# Nanobody edits against a cyanobacterial DNA polymerase beta domain-containing protein

The target is a DNA polymerase beta domain-containing protein from Cyanophyceae, possibly a single domain of it.

Target sequence: MDLSSDILITRLREHAPIWSERFGVRSLRMFGSWARGTATPGSDVDLLVEFEGPATARRFYGLQLFLEDLLQQPIDLVTERALREELRSSVEADAITL

Starting nanobody binder, numbered sequentially along the chain: QVQLVESGGGLVQAGGSLRLSCAASGRSISRFNMGWFRQAPGKERESVAAIDGITGSTHYADSVKGRFTISRDNSKNTVYLQMNSLKPEDTAVYYCAAQSPLSEVSLFDPRYWGQGTQVTVSS

A model of the two together, with the target as the first chain:
């Protein structure tokens, strides 16, 4: 079965109680090629995260490792504060809330 | 996951030079923002140098400008810190660090860290 954005989104949403509570995630959004439907099998899954408090190493690395294992895909995780300014409008245009 | 391993530290006399290497594994670092931090005994960890993974622009702490040069070799998945004209105050543990290419290098807040390599500069 070919990997698709719908499969990734479904897996992420099904596990939301786990990753949101375990790592203190206020919001998680998918953007980039997977969100636009233009991804290839080697594409990173681009994820934008807000935490309920500080983005501690435990929260960030814990979430990163959990999602890499869950999705079996390379993940590029970035916090809202750190996101490059020039990406903000395109991210808002194509982001999918999980 | 990105794993970072520093090497090249050691003891050197004031005025000398060292080159630190940071080998990355797990993922290509070709687009990551990369940098070096240091922490001297009894002091807080401080940023030393960073290189933007997308634009290639470099940034340096004022205390090292003109003496240190950050560079990368994407074919070896490795980042370097060339340290010239070393001073005793450069004595510290040096850490390699990586930040997602989606992030602003000007807000360098890396999420992947190496274990560190000791640099000792004797007077």
């Amino acid at each position: 079965m070919d990997l698709s954005s719908d499969i990734l989104i479904t897996r992420l949403r099904e596990h939301a109680p786990i990753w949101s509570e375990r790592f203190g995630v206020r919001s998680l959004r998918m953007f980039g090629s997977w969100a636009r439907g233009t991804a290839t099998p080697g594409s990173d899954v681009d994820l934008l995260v807000e935490f309920e408090g500080p983005a501690t190493a435990r929260r960030f690395y814990g979430l990163q490792l959990f999602l890499e294992d869950l999705l079996q895909q390379p993940i590029d995780l970035v916090t809202e504060r750190a996101l490059r300014e020039e990406l903000r409008s395109s991210v808002e245009a194509d982001a999918i809330t999980l | 996951q990105v794993q970072l391993v520093e090497s090249g530290g050691g003891l050197v006399q004031a005025g000398g030079s060292l080159r630190l290497s940071c080998a990355a594994s797990g993922r290509s670092i070709s687009r990551f923002n990369m940098g070096w931090f240091r922490q001297a005994p009894g002091k807080e960890r401080e940023s030393v140098a960073a290189i933007d993974g997308i634009t290639g622009s470099t940034h340096y702490a004022d205390s090292v400008k003109g003496r240190f040069t950050i560079s990368r070799d994407n074919s070896k998945n490795t980042v370097y810190l060339q340290m010239n004209s070393l001073k005793p105050e450069d004595t510290a543990v040096y850490y390699c660090a990586a930040q997602s290419p989606l992030s602003e290098v000007s807000l360098f807040d890396p999420r992947y860290w190496g274990q560190g390599t000791q640099v000792t500069v004797s007077s």

All structures and binding outcomes here are computed from models of the complex, not measured.

## CDR3 and the surface around target R84

Binder L107, in CDR3, only grazes target R81. What does L107F do?

The edit is computed to be favorable, and this design becomes the template, the best so far, on which further edits are made. F107 packs against helical target residues R81 and A82, probably because its ring reaches surface that leucine cannot. Binder P110 also gains a backbone hydrogen bond to target Y61, while a few other contacts lapse.

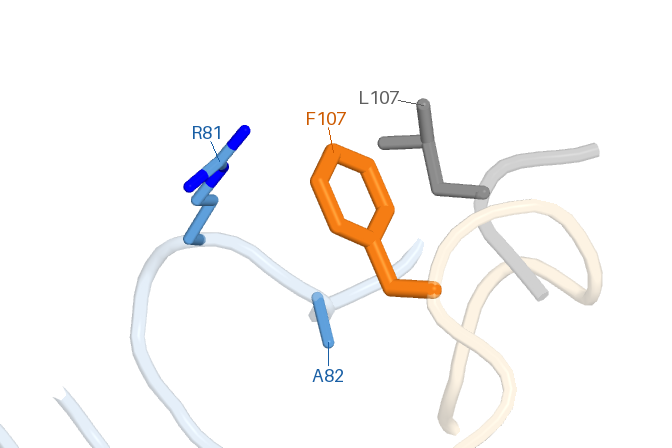
L107F beside target R81 and A82, with the old side chain gray, the new one orange and target residues blue. Only one of the repeated predictions is pictured each time, with dashes for its possible hydrogen bonds; some don't hold up in repeat predictions, and the text doesn't count them.

Binder D52, in CDR2, forms a salt bridge with target loop residue R84, and P110 has its bond to target Y61. How does D52Y+P110L fare?

It is a far poorer predicted binder, with no reliable pose. Losing the charge pair is a plausible cause, but this trial cannot separate the edits.

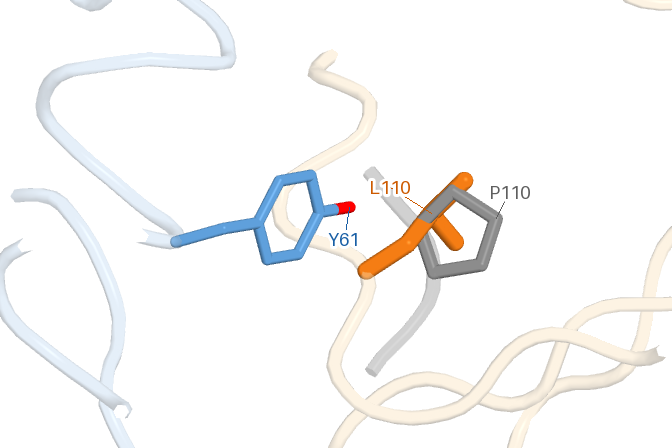
P110L beside target Y61.

In the template, binder F107 rests on target R81 and A82, while R111 pairs with target D44 and hydrogen-bonds to the I75 backbone. What follows from F107W+R111K?

The pair is computed to be unfavorable. W107 keeps the same partners. K111 retains the I75 bond and lies against target Q64, but loses the salt bridge. Lysine may be unable to span both sites as arginine's broad tip does, though tryptophan could share the blame.

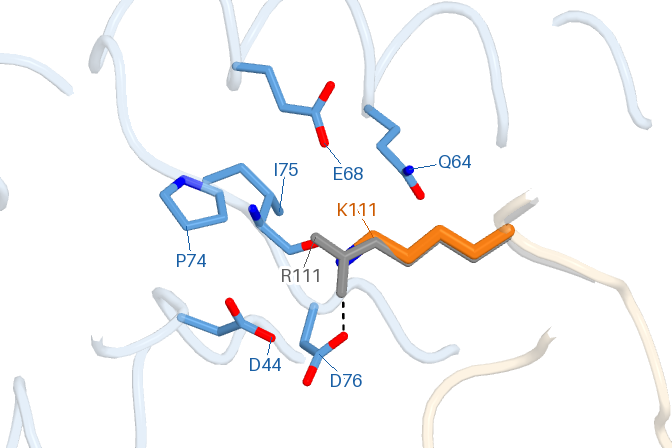
R111K among target D44, Q64, E68, P74, I75 and D76.

Can F107M replace the binder's ring against target R81 and A82?

Methionine gives a poorer predicted binder. It touches the same residues, so the contacts alone do not explain the drop; a rigid, flat ring may fit better than a flexible chain.

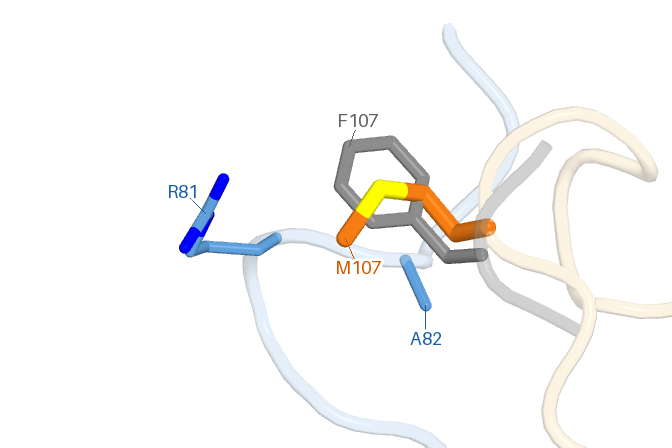
F107M beside target R81 and A82.

D52N keeps the shape of the binder's salt-bridge partner for target R84 but removes its charge. Does that matter?

The edit is computed to be strongly unfavorable, and the complex has no dependable pose. Since nothing else changed, the negative charge is probably what counts, which also fits the trial containing D52Y.

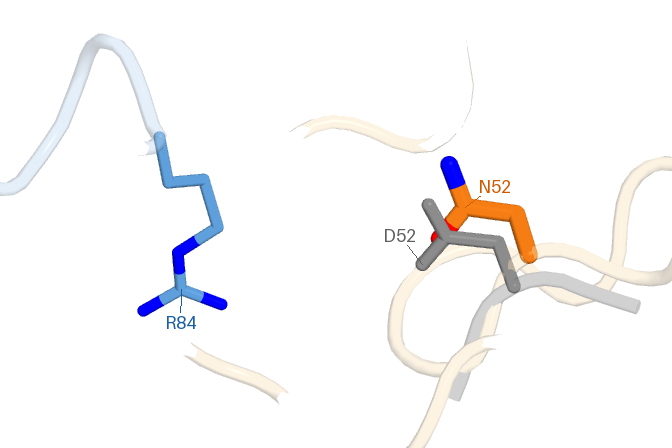
D52N beside target R84.

## The target's acidic patch and R84 loop

Binder R27, in CDR1, pairs with target D44; S100 hydrogen-bonds to target D76, and S103 makes a backbone hydrogen bond to target R84. What about R27N+S100R+S103E?

This is a much poorer predicted binder, and its placement is uncertain. Removing a salt bridge or crowding a serine's space could be responsible, but no edit is isolated.

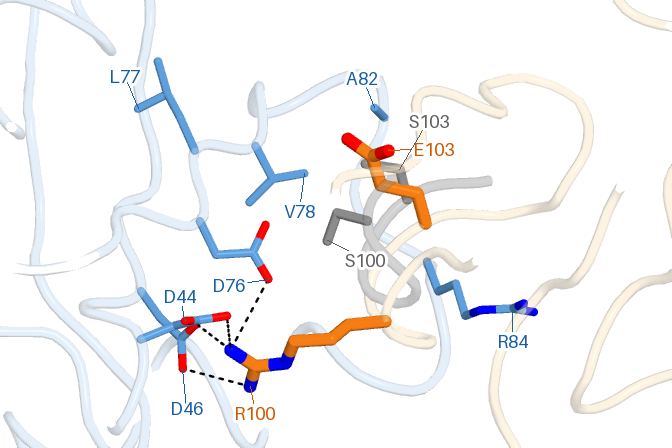
S100R and S103E near target D44, D46, D76, L77, V78, A82 and R84.

Binder L102 packs against target F31, D46, D76 and L87, and its backbone bonds to that of R84, the partner of binder D52. How does D52Y+L102T compare?

The combination is computed to be very unfavorable, with no convincing pose. Threonine may underfill this partly hydrophobic pocket, but losing D52's charge could suffice.

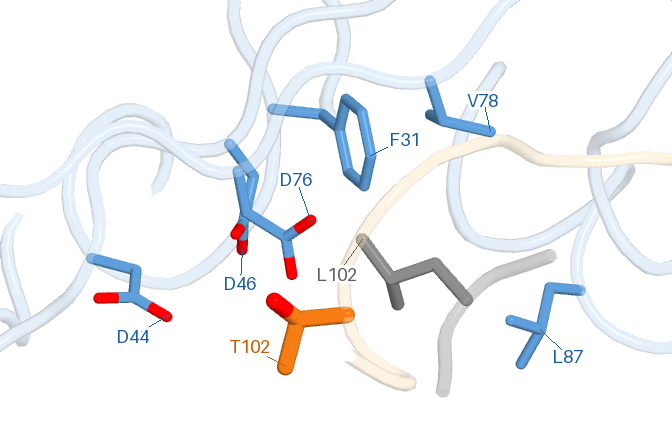
L102T, laid onto the template's pose, among target F31, D44, D46, D76, V78 and L87.

Binder N33, in CDR1, hydrogen-bonds to target R84. What happens with N33G?

Predicted binding is far poorer. G33 makes no lasting target contact, and binder P110 loses its bond to target Y61. Asparagine probably helps hold R84 in place, and glycine may also loosen CDR1.

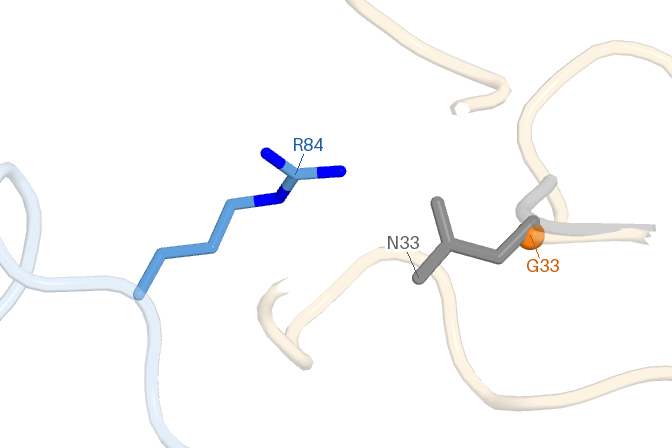
N33G beside target R84.

## CDR3 along the target's helices and strands

What does P110L do alone, given binder P110's backbone bond to target Y61?

It is computed to be unfavorable. The bond disappears, and L110 merely brushes target A57 and F60. Leucine apparently offers little packing in exchange for proline's rigidity.

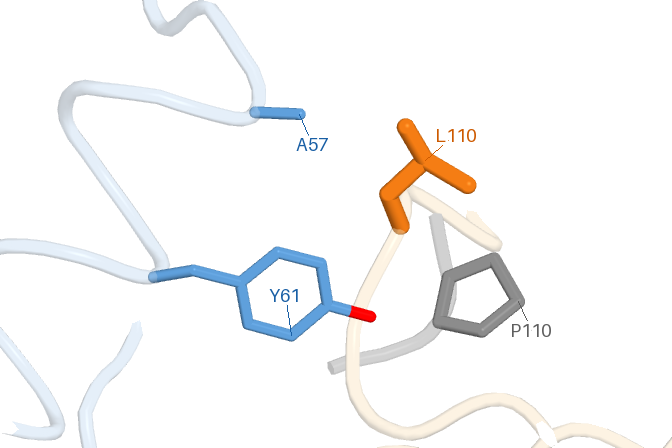
P110L near target A57 and Y61, with the old binder laid onto the new pose.

Binder F107 covers target R81 and A82, D109 grazes target Y61, and R111 engages target D44 and I75. Where does F107L+D109R+R111F land?

It is a poorer predicted binder. L107 packs only on target A82, and R109 bonds to the target A55 backbone. F111 trades its polar contacts for packing on target Y61, Q64, L65 and E68. That surface may not repay the lost salt bridge, although reversing the earlier gain at 107 could also explain the result.

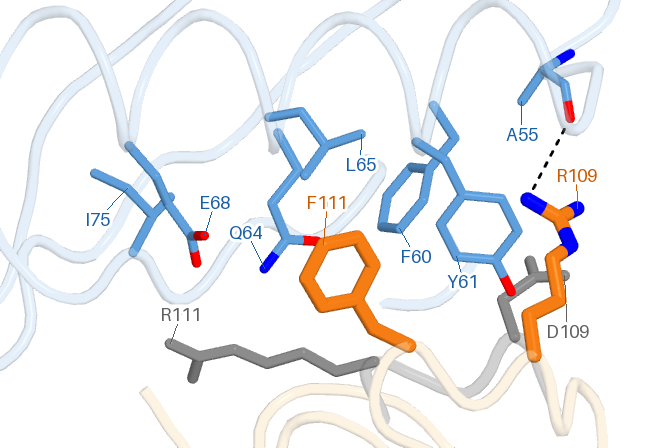
R111F and D109R near target A55, F60, Y61, Q64, L65, E68 and I75.

Binder P101 and P110 make backbone bonds to target R84 and Y61, respectively. E104 packs on target R84, bonds to the A82 and E85 backbones, and sits near negatively charged E86. What comes of P101L+E104Q+P110I?

Together they are computed to be favorable, and the template takes all three. L101 keeps its bond, while I110 only skims target F60 and Y61. Q104 swaps the target E85 bond for one to the L83 backbone, and binder D109 now engages target F60 and T79. Relief of repulsion from target E86 may help, but credit cannot be assigned.

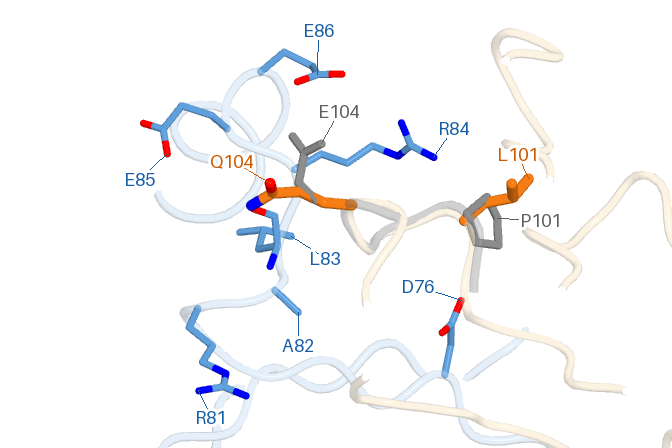
E104Q and P101L near target D76, R81, A82, L83, R84, E85 and E86.

Binder I54, in CDR2, lies against target R84; L102 contacts target F31, D76, V78, L87 and the R84 backbone; I110 skims target F60 and Y61. How does I54Y+L102V+I110Y do?

The result is a far poorer predicted binder without a trustworthy pose. Valine may be too short for the pocket, or either tyrosine too bulky.

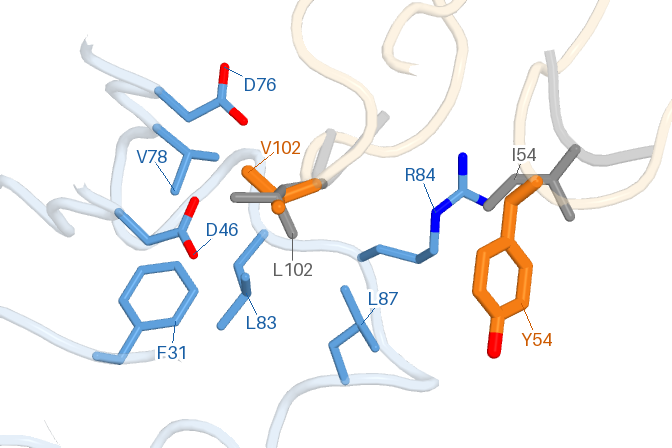
L102V and I54Y near target F31, D46, D76, V78, L83, R84 and L87.

Binder S103 makes a backbone bond to target R84, while D109 packs on target F60, T79 and A82 and hydrogen-bonds to T79. What is the effect of S103D+D109N?

It is computed to be strongly unfavorable. D103 loses its bond and makes only glancing contacts, N109 keeps just target F60, and binder Q104 stops packing on target R84. This stretch of CDR3 seems less well seated, through either edit or both.

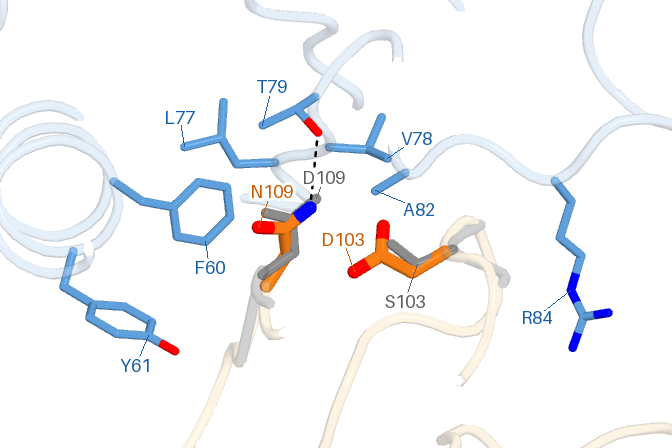
D109N and S103D near target F60, Y61, L77, V78, T79, A82 and R84.

Binder I110 has only light contact with target F60 and Y61. Does its isomer behave differently in I110L?

Leucine again makes a poorer predicted binder. It grazes only target F60, and neighboring binder R111 loses its salt bridge to target D44. Like proline, isoleucine restricts the backbone, which may help position the loop.

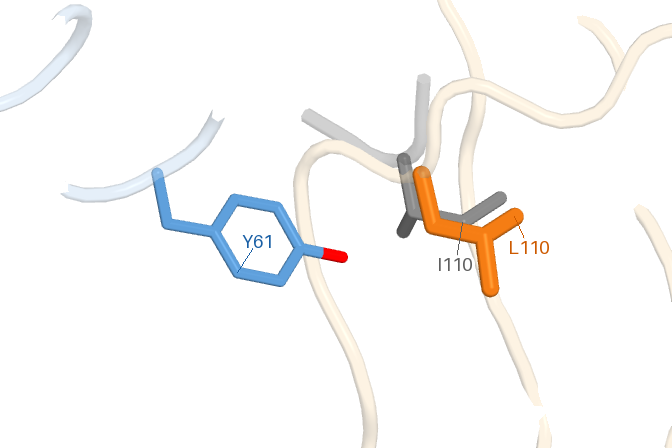
I110L beside target Y61.

## The target's F31 pocket and F60 patch

Binder L102 occupies the pocket at target F31, S103 bonds to target R84, and F108 brushes target A57. What does L102Y+S103E+F108Q bring?

Predicted binding is essentially unchanged, and the template stays. The pose shifts: Y102 keeps the pocket and hydrogen-bonds to target D46, E103 retains its bond and packs on target V78 and A82, and Q108 has no stable contact. Binder R31 pairs with target D44, but Q104 and D109 lose contacts. Gains and losses may cancel; evidently an acid at 103 can be tolerated.

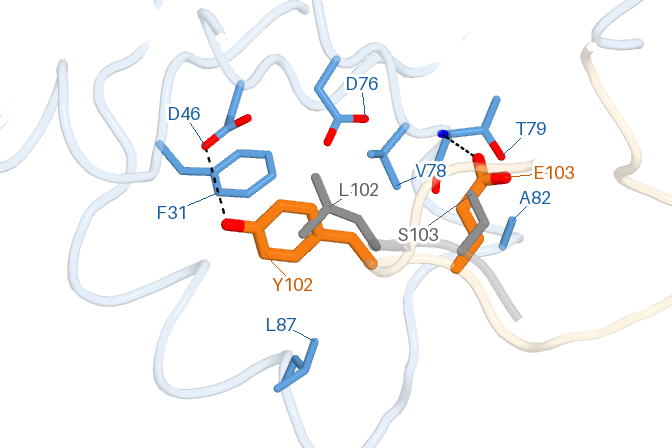
L102Y and S103E near target F31, D46, D76, V78, T79, A82 and L87.

Binder Q99 has no steady target partner, whereas D109 lies against target F60, T79 and A82 and hydrogen-bonds to T79. How does Q99A+D109L fare?

It is a far better predicted binder and becomes the template. A99 likewise has no steady contact. L109 gives up the hydrogen bonds and packs on target F60, V78 and A82, while binder S103 gains packing on A82 and Q104 bonds to the target R81 backbone. This nonpolar patch probably suits leucine better than a charged group, though A99 may contribute by reshaping the loop.

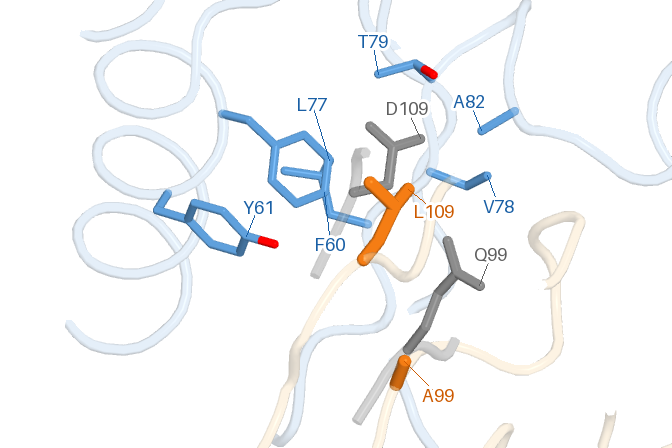
D109L and Q99A near target F60, Y61, L77, V78, T79 and A82.

## What the target wants

The best design carries Q99A+P101L+E104Q+L107F+D109L+P110I. It is a far better predicted binder than the start, with a confidently modelled interface.

Its sequence: QVQLVESGGGLVQAGGSLRLSCAASGRSISRFNMGWFRQAPGKERESVAAIDGITGSTHYADSVKGRFTISRDNSKNTVYLQMNSLKPEDTAVYYCAAASLLSQVSFFLIRYWGQGTQVTVSS

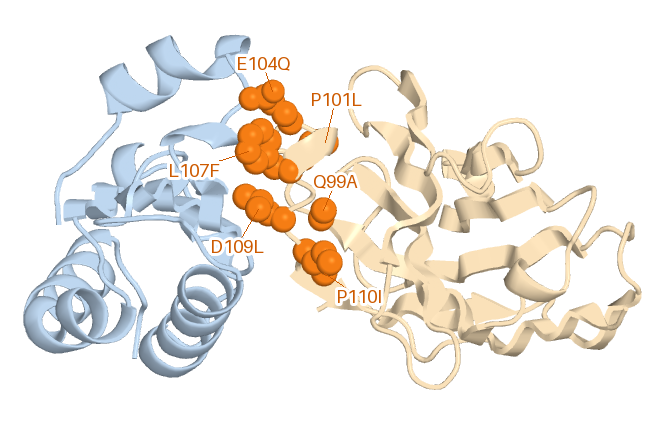
The whole final complex, target pale blue and binder pale orange, with side chains that differ from the start as orange spheres.

The predictions favor surrounding target R84 with an acid at binder 52 and a hydrogen-bonding asparagine at 33, each supported by a single edit. Binder I54 and the backbone of 101 to 103 complete that site. Opposite acidic target D44 and D76, the best design keeps binder R27, S100 and R111, though none was tested alone.

For packing, the predictions favor phenylalanine at binder 107 over target R81 and A82. Evidence from combined edits also supports leucine at 102 in the target F31 pocket, with tyrosine a possible alternative, leucine at 109 against target F60, V78 and A82, and neutral glutamine at 104 near target E86. At binder 110, beside target Y61, isoleucine is preferred to leucine.

The predictions argue against neutralizing binder D52, removing the N33 side chain, and placing leucine or methionine at 107 or leucine at 110. Shrinking L102 and replacing R27 or R111 also look risky, though these edits appeared only alongside others.